# Tuning a nanobody against protein p60

A lone arginine supplies the only charged side chain in the patch this nanobody faces on protein p60, from Actinomycetota. It sits on a helix beside a tyrosine and a glutamine, with a second helix and several loops nearby.

Target: MSRSSTRHAVSTKSSSNRSYSSSKPAAGGVLGIAASLSGIYYVYGGSTPAGFDCSGFTSYVFRQVGISLPRTAAGQQAAATRVSSPQPGDLVFFGYPAYHVGIYAGNGMMYDSPTTGKTTGLHKIWSSNVTYGRP

Starting nanobody: EVQLVESGGGLVQAGGSLRLFCAASGFTVSNHIMAWLRQAPGKRREWVALIFKNGITDYADSVKDRFTISRDNAKNTVSLQMNSLKPEDTAIYFCARYGSVHGPLWGQGTQVTVSS

Folding the sequences together gives this model.
């Protein structure tokens, strides 16, 4: 899809300038922010640009658009509205309760902070055991 | 060649101010997230401040309201104004460019020493 704005999806957490579907000038939108934060090493418990764990990364990115997420992947899963047809900018959760989380980027891809020794960036969704949520 | 060079560090008394500069070459600072980090002796490097491509800024809690990150696109520099300095701000300060999958580009750092 060119832009999710041609879909009738609307952010469920915030209706202000934080709409996922409208932020290509919100190039400061969650996907633009996530892409700009590529190459940062995974740090267990990390929630700053010095290093992120999985849910620290998603929390930091969404805070930049005014959306506060729970600190843990499981907490983010519990707080998000479950969706069956994800749009770019939705959260992708691995397992139940979730042990990992990323930001869905379309076409089976996500932005995430994967694990020790790896960096943030655009990565494949490597498991079929995933659910999607809209914060 | 792509590089970052920090300057402006020095010795200052507690309560004083310093302004750090980061000169970038080989790329345009406004096309990237630019950041300041610091490392005190025996401690891990910590994030201090960040400026997004659109000019929005973010700060570590420990420096909020005392430090200001800014960028001068005409000079292709990033700066860190540091006010109300405390001894715990003593560190080597590094400028960083984010956004490459190969990791951040770092400068060599500039020493800031705050005496009590």
């Amino acid at each position: 899809m060119s832009r999710s704005s041609t879909r009738h999806a609307v952010s469920t957490k915030s209706s202000s300038n934080r709409s996922y579907s409208s932020s290509k000038p919100a190039a400061g939108g969650v996907l633009g922010i996530a892409a700009s934060l590529s190459g940062i090493y995974y740090v267990y418990g990390g929630s700053t640009p010095a290093g992120f764990d999985c849910s620290g990364f998603t929390s930091y990115v969404f805070r930049q658009v005014g959306i506060s997420l729970p600190r843990t992947a499981a907490g983010q899963q519990a707080a998000a509205t479950r969706v069956s047809s994800p749009q770019p900018g939705d959260l992708v959760f691995f397992g139940y309760p979730a042990y990992h989380v990323g930001i869905y980027a379309g076409n089976g891809m996500m932005y995430d902070s994967p694990t020790t020794g790896k960096t943030t960036g655009l990565h494949k969704i490597w498991s079929s055991n995933v659910t999607y949520g809209r914060p | 060649e792509v590089q970052l060079v920090e300057s402006g560090g020095g010795l200052v008394q507690a309560g004083g101010s310093l302004r750090l500069f980061c000169a970038a070459s080989g790329f345009t600072v406004s096309n990237h997230i630019m950041a300041w980090l610091r490392q005190a002796p025996g401690k891990r490097r910590e994030w201090v401040a960040l400026i997004f491509k659109n000019g929005i800024t973010d700060y570590a809690d420990s420096v909020k309201d005392r430090f200001t990150i800014s960028r001068d696109n005409a000079k292709n520099t990033v700066s860190l104004q540091m006010n109300s300095l405390k001894p715990e701000d003593t560190a080597i300060y590094f400028c960083a460019r984010y956004g490459s999958v190969h990791g951040p580009l770092w400068g060599q750092g500039t020493q800031v020493t705050v005496s009590s």

Numbering is sequential along each chain, with no antibody scheme. All structures and outcomes here are computed: plausible, but untested by experiment.

Initially, the binder's Asp58 (CDR2) forms a salt bridge with that arginine, Arg63, and hydrogen-bonds to target Tyr60 and Gln64. Binder Ile33 and Phe52 rest against the target's helices, while framework residues Leu37 and Trp47 cover its Thr48–Ala50 loop. CDR3 contributes Tyr98 and Gly99.

Every change is in the binder, and each mutant is compared with the parent sequence, meaning the best design so far.

## 1. N54S + D58W + Y98V

This mutant is a far poorer predicted binder. With no reliable pose, only the parent's contacts offer clues. Asn54 has no stable partner, but tryptophan cannot replace Asp58's charge, and valine is probably too short to copy Tyr98's packing against target Ile40 and Pro49. Either loss could matter.

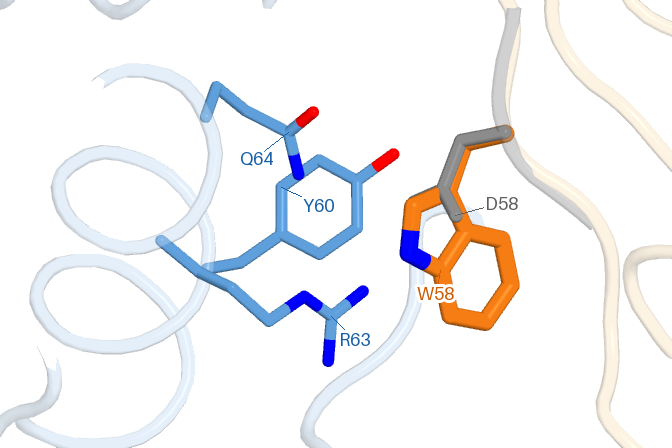
D58W overlaid on the parent's pose, with the old side chain gray, the new one orange, and target Tyr60, Arg63 and Gln64 blue. In every panel, a dashed line is a polar contact in that particular model; only those that persist from model to model count as bonds in the text.

## 2. N54T + D58Q + S100H

Expect a much weaker binder from these changes. The model cannot place it confidently. Glutamine can hydrogen-bond, but is longer than Asp58 and has no charge to pair with target Arg63. Histidine also adds bulk in CDR3, where Ser100 only grazes target Ser38 and Gly39.

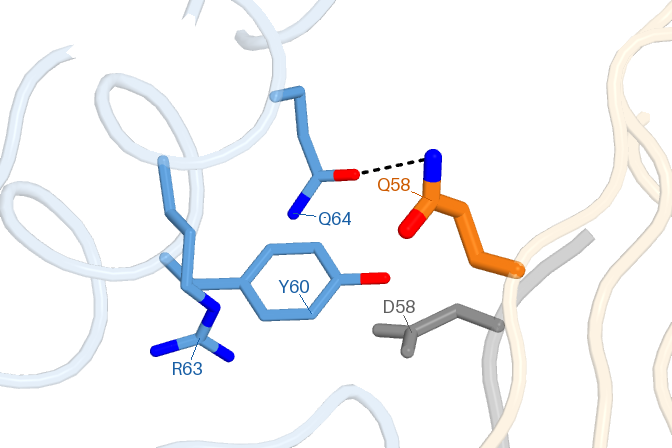
D58Q with target Tyr60, Arg63 and Gln64.

## 3. D58Q + S100N

The pair also gives a much poorer predicted binder, again without a dependable pose. The recurrence of D58Q casts suspicion on losing the aspartate, although both mutants carrying it also alter Ser100.

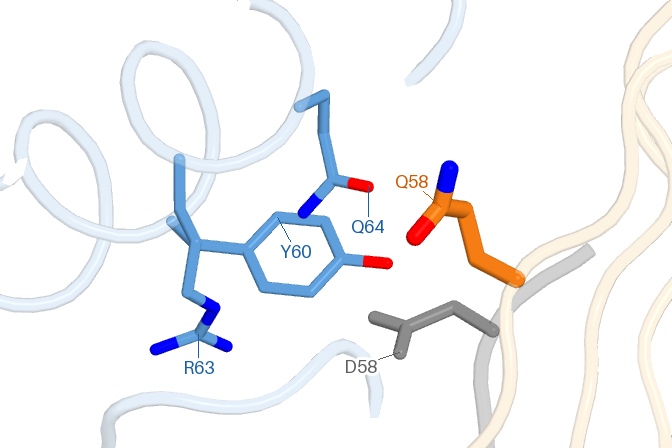
D58Q beside target Tyr60, Arg63 and Gln64.

## 4. I56S

I56S is expected to be a stronger binder and becomes the parent sequence. Neither side chain at this CDR2 position holds a steady target contact, and binder Phe52 actually loses its packing on target Ile33. The contacts don't explain the gain.

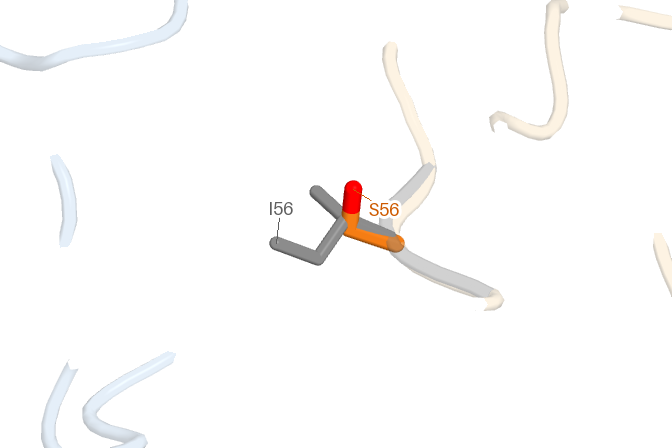
I56S, with the old binder overlaid on the new pose and no target residue close enough to draw.

## 5. I33A + S100T

Together these make a better predicted binder, and both are carried forward. In CDR1, Ile33 touches target Ser36 and Leu37, whereas alanine reaches only Ser36. Thr100 stays as peripheral as serine. The pose shifts, bringing binder Leu50 against target Tyr60, and binder Phe52 against target Ile33 and Leu37. A smaller residue 33 may let CDR2 settle closer, but neither change is tested alone.

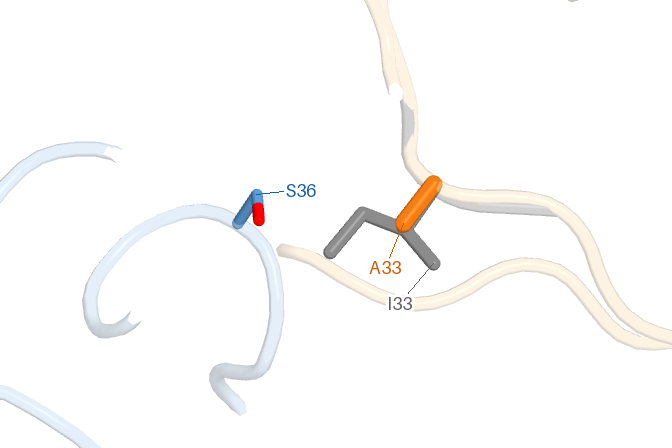
I33A with target Ser36, the old binder overlaid on the new pose.

## 6. S30E + L50R + P104I

This combination is expected to bind far more weakly, and no convincing pose emerges. In the parent, Ser30 has no steady partner, Leu50 lies against target Tyr60, and Pro104 against target Tyr41. A long, charged arginine at the hydrophobic Leu50 contact is a plausible culprit, though replacing proline could also reshape CDR3.

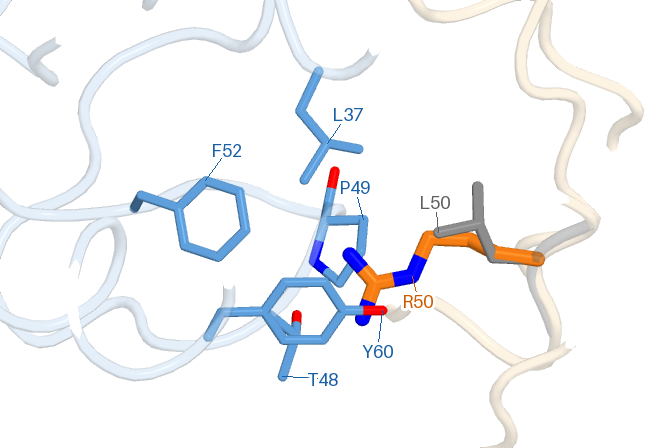
L50R overlaid on the parent's pose, with target Leu37, Thr48, Pro49, Phe52 and Tyr60.

## 7. F52M + K53I + D58E

These CDR2 changes yield a much poorer predicted binder. Met52 keeps phenylalanine's partners and adds target Tyr60. Ile53 packs against target Ala27 and Ser36, where lysine only brushed Ser36. Glu58 retains the Arg63 salt bridge and touches Tyr60, but loses both hydrogen bonds, perhaps because it is one carbon longer.

The pose shifts, adding contacts elsewhere but separating binder Leu37, Trp47 and Leu50 from target Ala50, Thr48 and Tyr60, respectively. The new packing apparently cannot compensate.

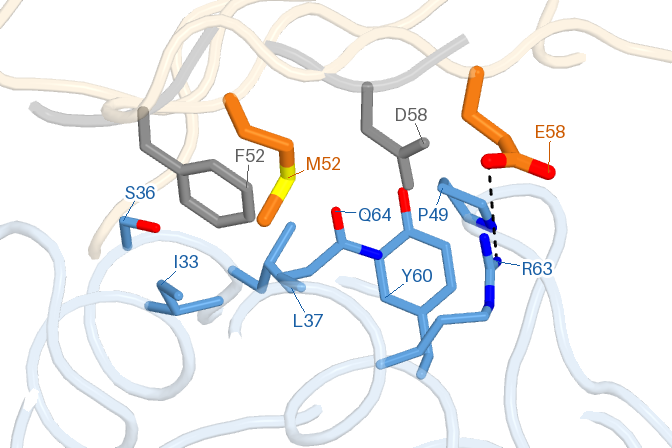
F52M + D58E with target Ile33, Leu37, Tyr60, Arg63 and Gln64.

## 8. V101A

V101A is about as good a predicted binder as the parent, which stays. Valine skims target Thr119, while alanine forms a hydrogen bond to it involving backbone. This part of CDR3 seems to need little side-chain bulk.

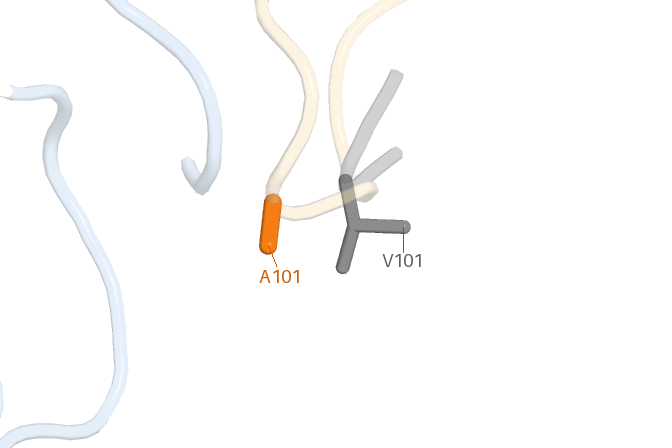
V101A, with no target residue near enough to draw.

## 9. F52L + D58E

A far weaker binder is expected here, with no trustworthy pose. Leucine offers less surface than the Phe52 ring spanning target Ile33, Leu37 and Gln64, and glutamate may again misplace the carboxylate. As in mutant 7, the two positions change together, so their effects are inseparable.

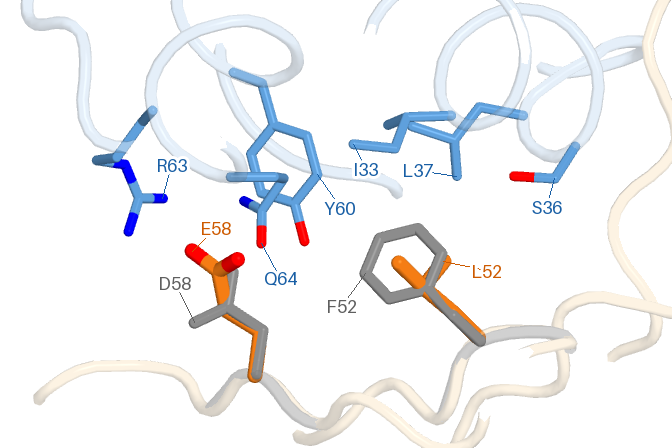
F52L + D58E overlaid on the parent's pose, with target Ile33, Leu37, Tyr60, Arg63 and Gln64.

## 10. N31D + G99I

The result is a much poorer predicted binder. Its placement is uncertain. Asn31 has no lasting contact in the parent, but Gly99 hydrogen-bonds backbone to backbone with target Ser38. A branched side chain could obstruct that close approach or strain the loop, although the new CDR1 charge may contribute.

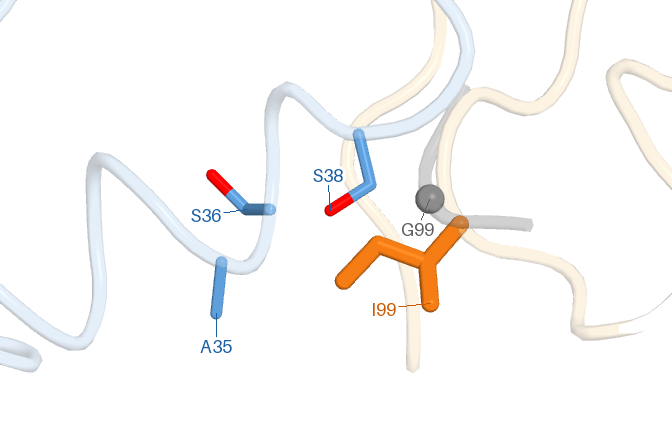
G99I with target Ala35, Ser36 and Ser38.

## 11. N54T

On its own, N54T leaves predicted binding essentially level and is not kept. Threonine gains packing against target Ala27, which asparagine lacks, without evident benefit. This suggests that the other changes drove mutant 2's decline.

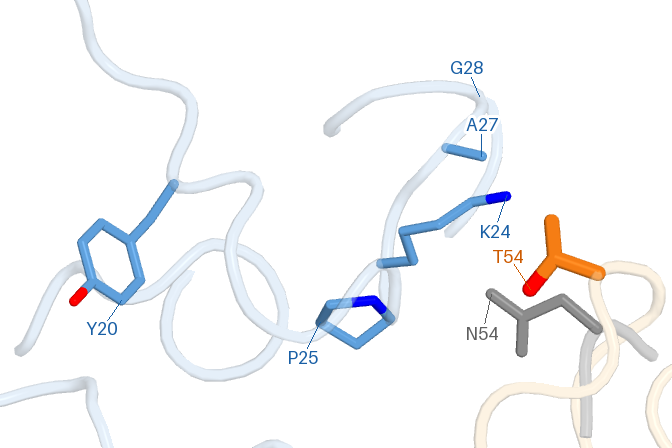
N54T with target Tyr20, Lys24, Pro25, Ala27 and Gly28.

## 12. A33D

This single change is expected to make a much weaker binder. The model finds no secure pose. Ala33 sits against target Ser36, near hydrophobic Leu37. Since both isoleucine and alanine are accommodated, the likely problem is burying a charge with no partner.

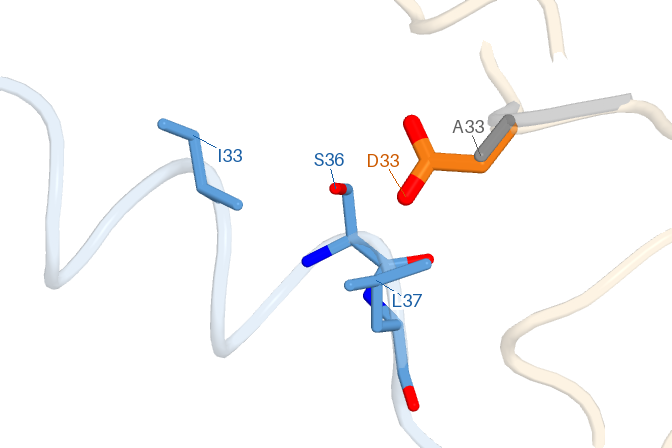
A33D overlaid on the parent's pose, with target Ile33, Ser36 and Leu37.

## 13. T28R + Y98R

The double arginine mutant is a far poorer predicted binder. Residue 28 stays out of steady contact. Arg98 gives up tyrosine's packing on target Ile40 and Pro49 and its hydrogen bond to the Pro49 backbone, bonding instead to the Ser38 backbone in a different pose. Losing the ring from this nonpolar surface is the likelier cause.

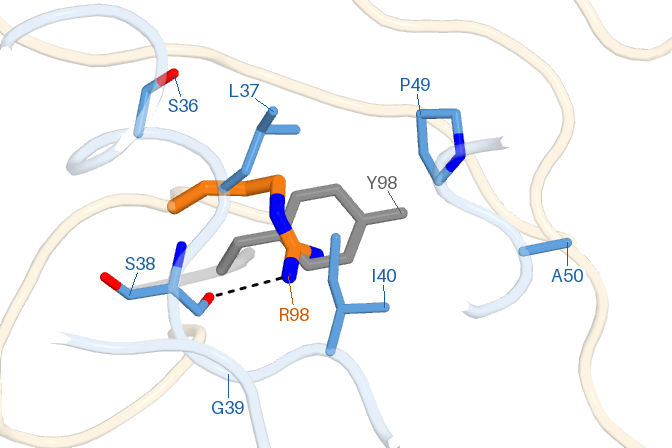
Y98R with target Ser38, Ile40 and Pro49.

## 14. Y98F

With Y98F, predicted binding hardly moves, so the parent keeps tyrosine. Phenylalanine loses the hydrogen bond but still packs on target Ile40 and Pro49, and adds Leu37. The ring appears to matter more than the hydroxyl, consistent with the valine and arginine mutants.

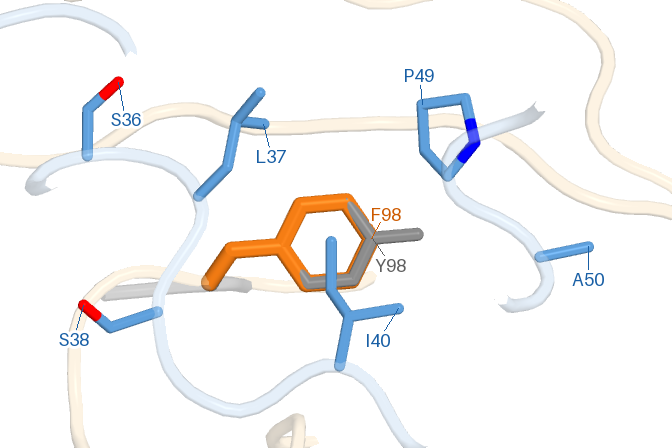
Y98F with target Leu37, Ile40 and Pro49.

## 15. H32Y + V101A + P104A

This trio is a better predicted binder, and all three changes are kept. Residue 32 has no steady contact before or after, and Ala101, like valine, only grazes target Thr119. As the pose shifts, Ala104 trades proline's packing on target Tyr41 for a backbone-to-backbone hydrogen bond with target Gly39.

Replacing proline frees a backbone NH, which may help, though isoleucine does so too in mutant 6, alongside different changes. V101A alone is neutral, and the credit cannot be divided further.

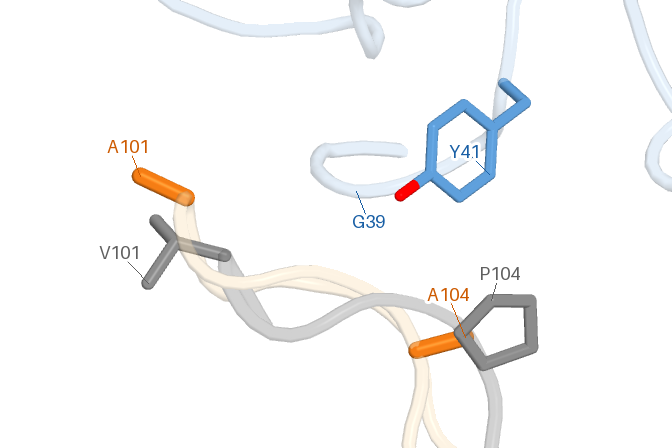
P104A + V101A with target Gly39 and Tyr41.

## What this target wants from a binder

The best design carries H32Y + I33A + I56S + S100T + V101A + P104A. It is expected to be a much stronger binder than the start, and its interface is modelled with confidence.

Final nanobody: EVQLVESGGGLVQAGGSLRLFCAASGFTVSNYAMAWLRQAPGKRREWVALIFKNGSTDYADSVKDRFTISRDNAKNTVSLQMNSLKPEDTAIYFCARYGTAHGALWGQGTQVTVSS

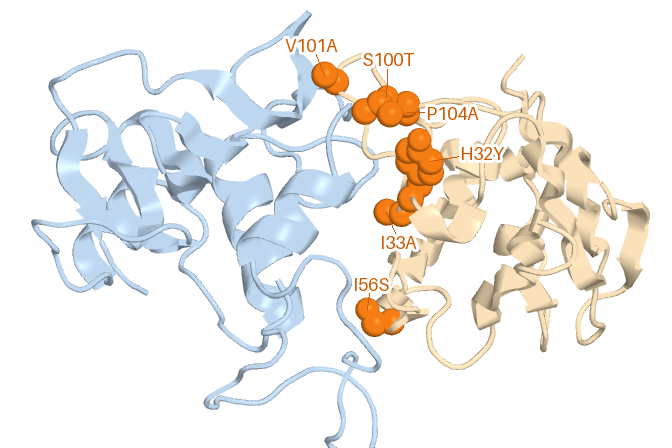
The final complex, with the target pale blue, the binder pale orange and the changed side chains as orange spheres.

The predictions favor a hydrophobic core on the binder: Phe52 against target Ile33, Leu37 and Gln64, Leu50 against target Tyr60, and an aromatic ring at 98 against target Leu37, Ile40 and Pro49. Binder Leu37 and Trp47, never varied, cover the Thr48–Ala50 loop.

They also favor Asp58. Every mutant replacing it fares much worse, though always with other changes present. Its hydrogen bonds to target Tyr60 and Gln64 persist in the final model while the Arg63 salt bridge does not, suggesting that reach matters and charge alone is insufficient.

Elsewhere, small residues suit the models: Ala33 against target Ser36, Ser56 away from direct contact, and Gly99 and Ala104 pairing with the backbone of target Ser36, Ser38 and Gly39. The clearest thing to avoid is aspartate at binder position 33. On less direct evidence, also avoid arginine at 50 or 98 and bulk at 99.